The target is the Arthrobacter auto-transporter adhesin head GIN domain-containing protein.

Target sequence (residues unprefixed): MSLVAGAEYQITSTGQVVSVECDGGGDVHIEADEVELTLSGDCEDIEVDGDENSITGEDAASLDIEGDSNSATLESVGEVRVEGDENSASVEDAGAINVEGDNNSITYVSGNPVIANEGNNSISIG

Starting antibody Fv (heavy chain H:, light chain L:, each numbered sequentially): VH: QVQLQQSGTELVMPGASVKMSCKASGYTFTKYETHWVKQRPGQGLEWIGSILSRSGFTSHNEKFKGKATLTVDESSSTAYMQLSSLTSEDSAVYFCSRKELGKKRKYYWGQGTSVTVSS VL: DIVLTQSPAILSVSPGERVSFSCRASQNIYSSLHWYQQRTNESPRLIIKYAKYLESGIPSRFSGSGSGTDFTLSINSVESEDIADYYCQQIVTAVKTFGGGTKLELK

Folding the sequences together gives this model.
Amino acid sequence: MSLVAGAEYQITSTGQVVSVECDGGGDVHIEADEVELTLSGDCEDIEVDGDENSITGEDAASLDIEGDSNSATLESVGEVRVEGDENSASVEDAGAINVEGDNNSITYVSGNPVIANEGNNSISIG
Amino acid sequence: QVQLQQSGTELVMPGASVKMSCKASGYTFTKYETHWVKQRPGQGLEWIGSILSRSGFTSHNEKFKGKATLTVDESSSTAYMQLSSLTSEDSAVYFCSRKELGKKRKYYWGQGTSVTVSS
Amino acid sequence: DIVLTQSPAILSVSPGERVSFSCRASQNIYSSLHWYQQRTNESPRLIIKYAKYLESGIPSRFSGSGSGTDFTLSINSVESEDIADYYCQQIVTAVKTFGGGTKLELK
Repeated sequence: MSLVAGAEYQITSTGQVVSVECDGGGDVHIEADEVELTLSGDCEDIEVDGDENSITGEDAASLDIEGDSNSATLESVGEVRVEGDENSASVEDAGAINVEGDNNSITYVSGNPVIANEGNNSISIG
Repeated sequence: QVQLQQSGTELVMPGASVKMSCKASGYTFTKYETHWVKQRPGQGLEWIGSILSRSGFTSHNEKFKGKATLTVDESSSTAYMQLSSLTSEDSAVYFCSRKELGKKRKYYWGQGTSVTVSS
Repeated sequence: DIVLTQSPAILSVSPGERVSFSCRASQNIYSSLHWYQQRTNESPRLIIKYAKYLESGIPSRFSGSGSGTDFTLSINSVESEDIADYYCQQIVTAVKTFGGGTKLELK
């Protein structure tokens, strides 16, 4: 487990199981496939460029999914952006949700996010 | 290397329509957005709208709804914009840009198509 | 629609000076702001994405900062090739908008 304070932590090896503790604005960037990422604390930016990754965490400023077939479960997220296909994200609330890929599923529990759905995607409260 | 080739200069009469193209050359990607941007001489950039290559989903600046029609021919990797009911206000350079979706996302711009509406 | 206000309209600087461009949004756009450079007679090109991330191939003298409604593009030591118009663009909603632009010129 690594502590990150205001820096970027990059995950570059396929199949890693990683726990990261964010400390006030840490960025996490997955560049590999089949990673299981567990986050604790308040992260800044989470970026997912690989495929078939699994992310579980608490709060983040942003979640940006550019790969395919990823799944994320977070709590409060400022902005959710999804540009890949066949991704799923479950958050408790979000300020904005922008989905430009296809066959993505985004679920939020509460709030009134600004929503931009620019593809064949499901974005629903539940 | 991917390059966006836009169709050539158009000199047109008021009231006519013009259809311009934006074609990728080199390697072609199947998942992309094409965006269209207007720039009048000496003026700034104005976003017109966008179209997704696979679904054909479009978004438009409200100012250009009814003016600009966006289409895509995925098999030829070519996007089109048709401008209707041309007036002198439509004289501008029109740029296309392409945003590839997915992991190795890249942004490309065409060279622009100049449209002059003679009065 | 979300309005982006860029200021000032013109920046006049000498080579080697640090310069900053301002972009203010009419509502919270989080970090969904891109910066573009357009030299005379060229197409625009992306220089900063999502407020702070430098696009590949762009010199490190360029940087971006800000979130929410106030955003800044900075060049820490202006070079002659940096003379251009600079635009911000919001991408938080399906309908995108550009700011009015800031022209960078030499004194």

All structures and binding outcomes here come from computation, and none has been measured.

Q: What happens with K to N at position H:99, K to H at H:103, Y to R at L:50 and I to L at L:91?

A: The mutant is predicted to destabilize the complex greatly. In the incumbent, the best design so far, H:K99 forms salt bridges with E83 and E100, and H:K103 pairs with D51. L:Y50 rests against R81 and hydrogen-bonds to E83, while the L:I91 backbone bonds to N98. The mutant cannot be placed reliably. Lost lysine charges and an arginine beside R81 are plausible causes, but neither is isolated.

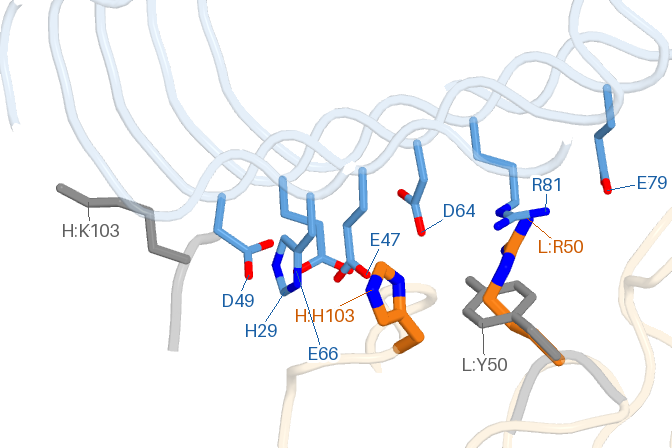
K to H at H:103 and Y to R at L:50 are overlaid on the earlier pose near D49, E66 and R81, with old side chains gray, new ones orange and target residues blue. The close-ups each come from a single predicted structure, whose polar contacts are dashed; the description keeps to bonds found in a majority of the models.

Q: How do F to Y at position H:57 and Y to K at L:53 fare?

A: They bring a large predicted loss. H:Y57 keeps the ring's contact with E118 and adds a hydrogen bond to the N117 backbone. L:K53 trades tyrosine's hydrogen bond to D45 for a salt bridge with E47, but lies near the positive R81. Repulsion may contribute, though these contacts do not explain so large a drop.

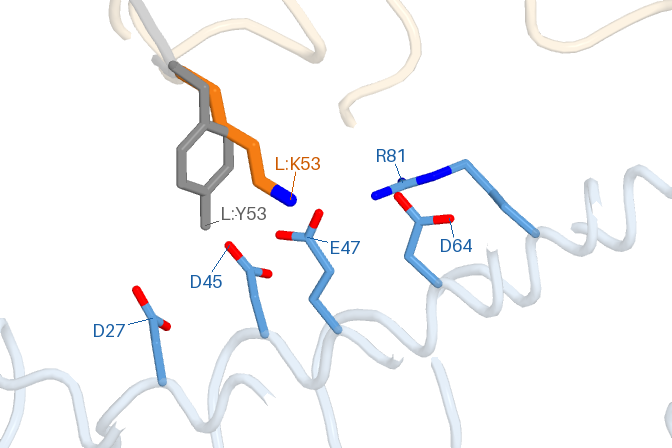
Y to K at L:53 is shown with D45, E47 and R81.

Q: What does Y to D at position L:30 do alone?

A: The modelled interface deteriorates sharply. In the first light-chain loop, L:Y30 lies across G78, E79, G95 and A96 and hydrogen-bonds to the G95 backbone. No dependable pose emerges for the mutant. Glycines leave backbone exposed for a ring to cover, and aspartate probably gives up that packing while bringing negative charge toward E79.

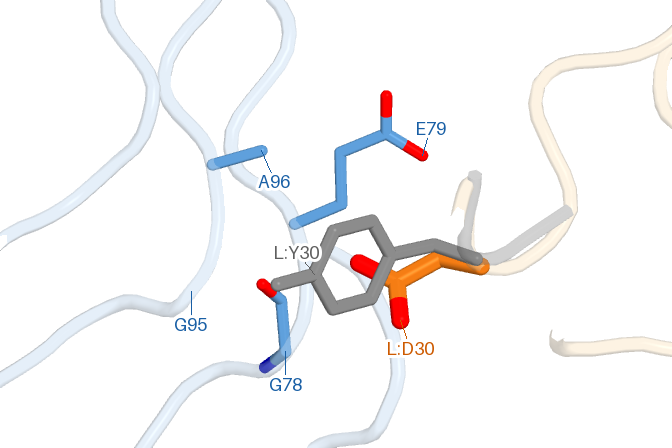
Y to D at L:30 is overlaid on the earlier pose beside G78, E79, G95 and A96.

Q: What follows from R to K at position H:54 with K to D at L:52?

A: The pair is expected to reduce affinity greatly. In the incumbent, H:R54 bridges D85 and D102, and L:K52 bridges D27 and D45. The new contacts are uncertain. Reversing a charge beside aspartates is the likelier culprit, although lysine may also fail to replace arginine's broad charged group.

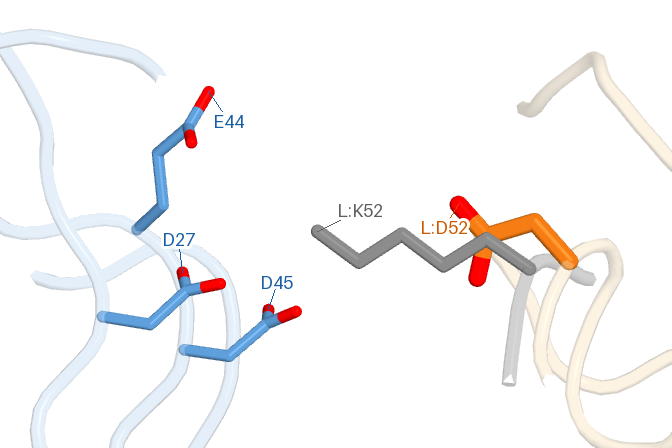
K to D at L:52 appears with D27, E44 and D45.

Q: What about L to S at position H:101, Y to N at L:30, Y to T at L:53 and T to D at L:93?

A: This set is predicted to be very damaging. It removes the leucine touching E100, the ring covering the G78 patch and the tyrosine bonded to D45. L:T93 only grazes V114 and A116. Smaller polar side chains plausibly lose packing, but the mutant's placement is unresolved and no single substitution can be blamed.

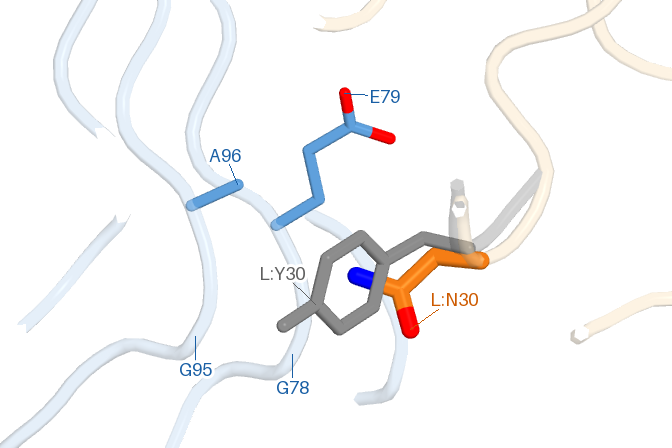
Y to N at L:30 is superimposed on the earlier pose with G78, E79, G95 and A96.

Q: How does the complex respond to L to D at position H:52, L to G at H:101, Y to R at L:30 and K to R at L:96?

A: The predicted loss is large. In the incumbent, H:L52 and H:L101 lean on E118 and E100 respectively, L:Y30 covers its patch, and L:K96 pairs with E118. The mutant has no trustworthy pose. An acid beside E118 may be repelled, and losing the leucines and the ring may cost packing.

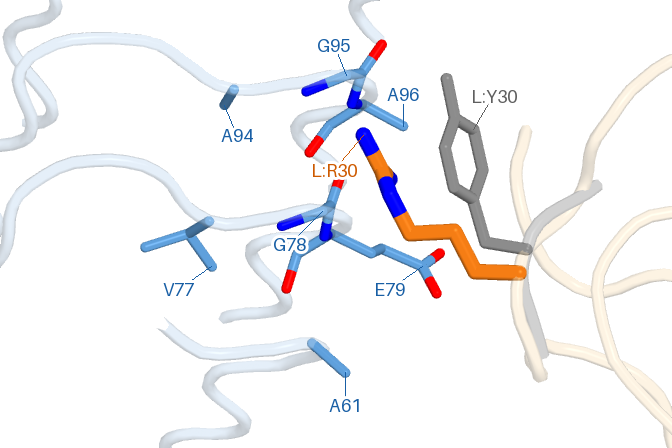
Y to R at L:30 is laid onto the earlier pose near G78, E79, G95 and A96.

Q: What is the effect of K to H at position L:96?

A: It is predicted to destabilize the complex severely. L:K96, in the third light-chain loop, forms a salt bridge with E118. Histidine is shorter and mostly uncharged at neutral pH, so it probably cannot sustain that pairing, though the mutant's structure is too uncertain to show this.

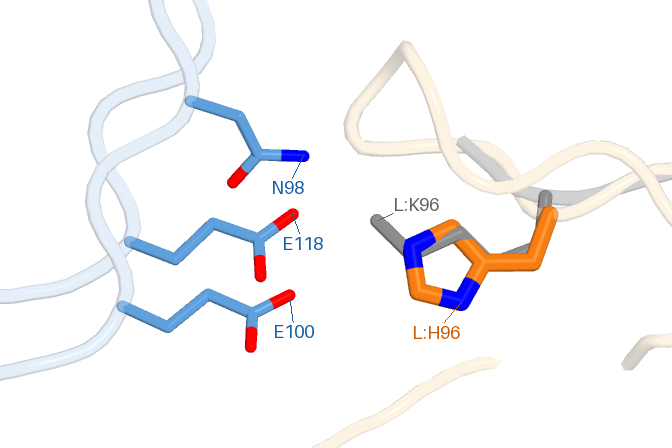
K to H at L:96 is overlaid on the earlier pose with N98, E100 and E118.

Q: What comes of K to R at position H:31 with R to K at H:105?

A: The modelled interface deteriorates. H:R31 keeps the bridge to D85 and adds D68. H:R105 packs against and pairs with E66 and E83, whereas H:K105 keeps E66, leaves E83 and reaches E47 and D49. Elsewhere, H:F57 gains contact with N117 and H:K103 pairs with D33. Losing E83 may outweigh these additions, but the contacts give no clear explanation.

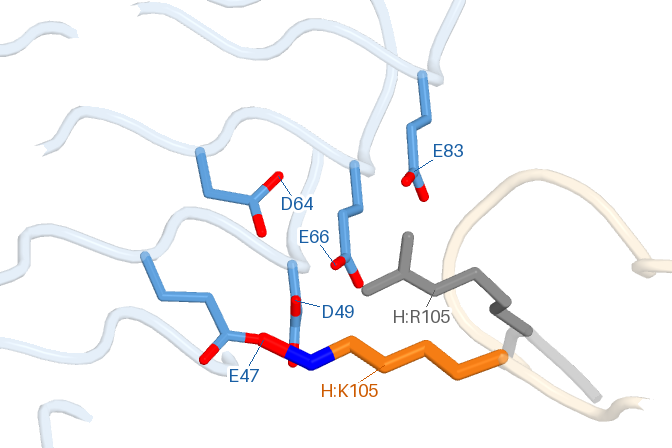
R to K at H:105 is shown among E47, D49, E66 and E83.

Q: What results from K to R at position H:103, I to V at L:29, Y to K at L:53 and I to T at L:91?

A: The mutant is expected to enhance affinity greatly and replaces the starting design as the incumbent. In the third heavy-chain loop, H:R103 retains lysine's bridge to D51 and backbone bond to E66, adding a bridge to D33 and a hydrogen bond to the D49 backbone. Position L:29 makes no lasting target contact either way, and L:T91 preserves the backbone bond to N98.

L:K53 again exchanges D45 for E47, near R81. It now appears in both a large predicted loss and a large predicted gain, so a group's outcome cannot be assigned to each member. This casts some suspicion on its earlier partner, H:Y57.

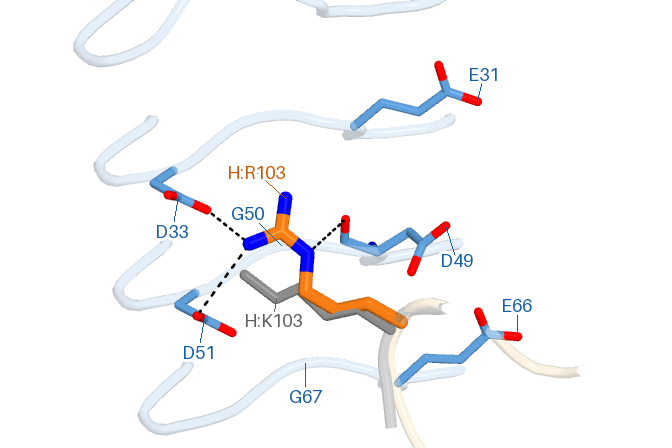
K to R at H:103 appears with D33, D49, D51 and E66.

Q: How do F to S at position H:29 and L to Q at H:52 compare with the incumbent?

A: They are predicted to be advantageous, and both carry forward. Neither residue at H:29 steadily touches the target. At H:52, leucine's packing against E118 gives way to a glutamine hydrogen bond with the E100 backbone. A neutral amide may suit this acidic patch, although an indirect effect from H:29 remains possible.

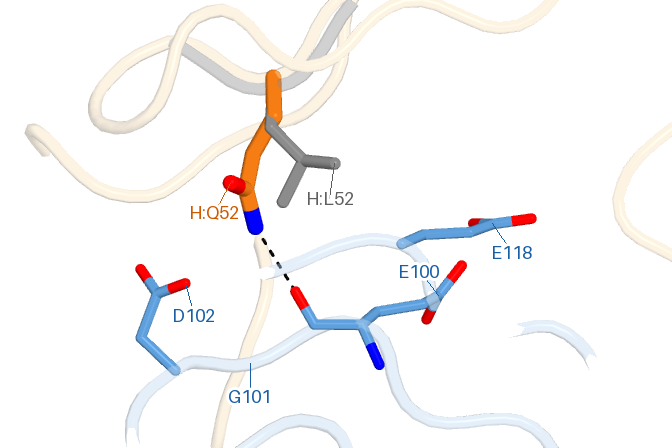
L to Q at H:52 is shown with E100, G101, D102 and E118.

Q: What does E to S at position H:33 change?

A: The modelled interface improves, making this mutant the incumbent. H:E33 presses against E100 and holds its negative charge near both E100 and E118, whereas serine only brushes E100. Relief of repulsion is the likely benefit. H:Q52 also shifts from the E100 backbone to hydrogen bonds with the E100 and E118 side chains, while L:Y30 loses its bond to G95.

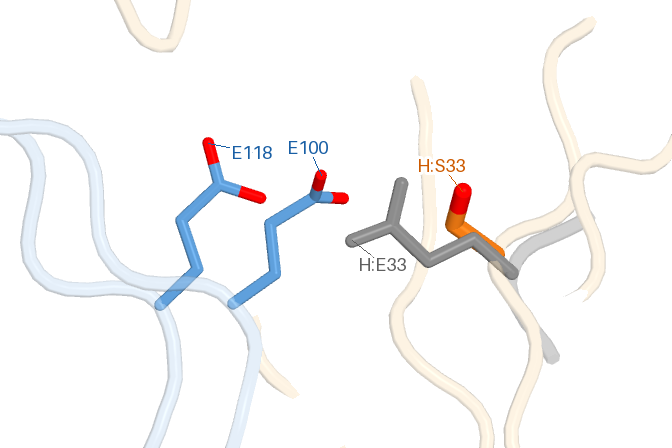
E to S at H:33 is drawn beside E100 and E118.

Q: What happens with F to L at position H:57 and K to L at H:99?

A: A large predicted loss follows. H:L57 fails to keep the ring's steady contact with E118. H:L99 cannot form lysine's bridges to E83 and E100, and scarcely reaches E100 and E118. Hydrogen bonds from H:Q52 and H:S55 disappear too. H:R105 picks up E100 and L:Y50 bonds to E83, apparently without compensating.

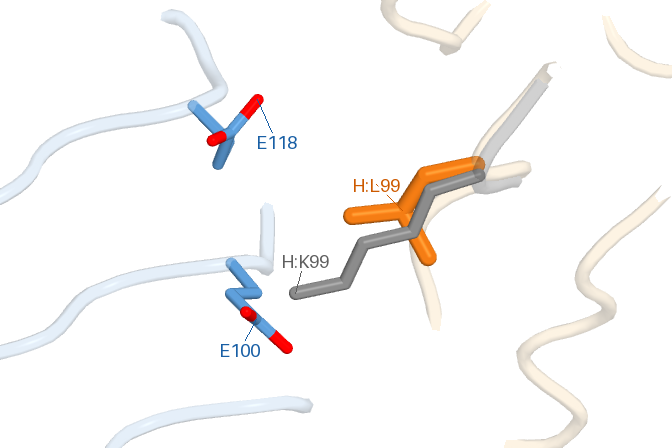
K to L at H:99 is shown near E100 and E118, with the old binder laid onto the new pose.

Q: What about S to F at position H:33, S to K at H:55, S to F at L:31 and Y to W at L:50?

A: The combination is predicted to be highly damaging. In the incumbent, H:S33 sits by E100, H:S55 bonds to the E118 backbone, and L:S31 and L:Y50 engage R81. The mutant docks differently: H:F33 lies against a patch including G24 and E44, H:K55 pairs with D42 and D59, L:F31 meets Q10, and L:W50 meets E8, Q10 and H29 of the target. The bulkier side chains may not fit the original site.

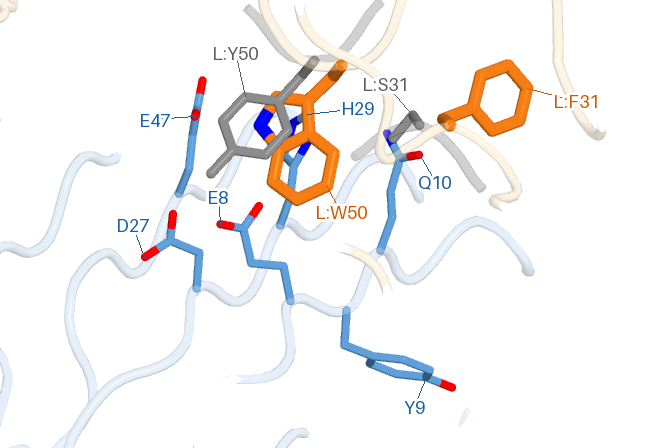
Y to W at L:50 and S to F at L:31 appear near target residues E8, Q10 and H29, with the old binder laid onto the new pose.

Q: How do Q to L at position H:52, F to H at H:57, V to L at L:92 and A to V at L:94 fare?

A: They are expected to reduce affinity. H:L52 still touches E118 but loses glutamine's hydrogen bonds, and H:H57 no longer holds E118. L:L92 packs against A96 in place of a backbone bond to N98, while L:V94 firms up contact with A116. Elsewhere, links to D49 and E79 appear, and those from H:S55 to E118 and H:G102 to E83 vanish. The added nonpolar contact seems not to repay what is lost.

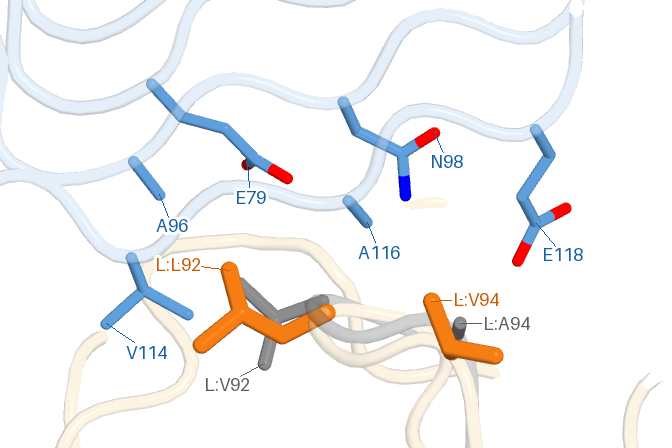
V to L at L:92 and A to V at L:94 are shown with A96, N98, A116 and E118.

Q: What does R to K at position H:103 do alone?

A: It is predicted to be tolerated, with essentially no change, and the incumbent keeps arginine. Lysine loses the bridge to D33 but retains D51 and the backbone bond to E66. D33 therefore seems dispensable here. The earlier predicted gain that included H:R103 may owe more to the light-chain substitutions, although the background has since changed.

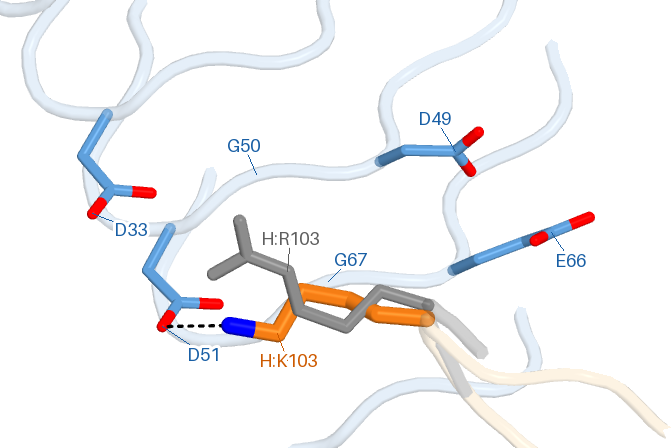
R to K at H:103 appears with D33, D49, D51 and E66.

The best design overall, a large predicted gain over the start, carries H:S29, H:S33, H:Q52, H:R103, L:V29, L:K53 and L:T91: VH: QVQLQQSGTELVMPGASVKMSCKASGYTSTKYSTHWVKQRPGQGLEWIGSIQSRSGFTSHNEKFKGKATLTVDESSSTAYMQLSSLTSEDSAVYFCSRKELGRKRKYYWGQGTSVTVSS VL: DIVLTQSPAILSVSPGERVSFSCRASQNVYSSLHWYQQRTNESPRLIIKYAKKLESGIPSRFSGSGSGTDFTLSINSVESEDIADYYCQQTVTAVKTFGGGTKLELK

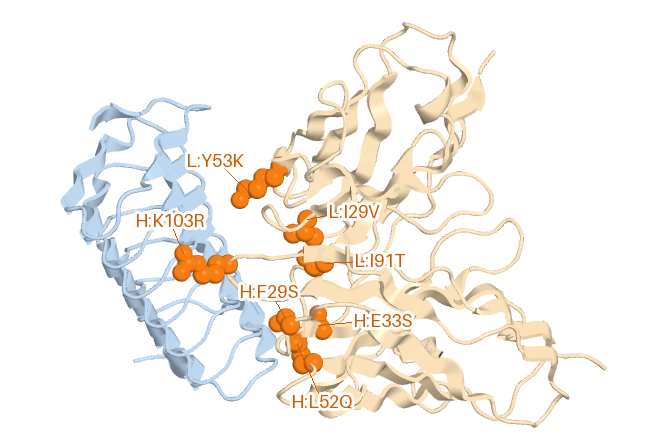
The whole final complex shows the target in pale blue and the binder in pale orange, with side chains that differ from the start as orange spheres.

The predictions favor positive side chains matched to this target's acidic surface. H:K31 and H:R54 surround D85, H:K99 and H:R105 surround E83, L:K52 meets D27 and D45, L:K53 meets E47, and L:K96 meets E118. Among these, only L:K96 has support from a single substitution. At H:103, facing D51, either lysine or arginine serves.

They also favor tyrosine at L:30 over the G78 and G95 patch, and a small neutral residue at H:33. With less certainty, they favor glutamine at H:52 for hydrogen bonding and phenylalanine at H:57 against E118. They argue against acids facing the target's acids, removal of the bridging lysines' charge, and combined added bulk at H:33, H:55, L:31 and L:50.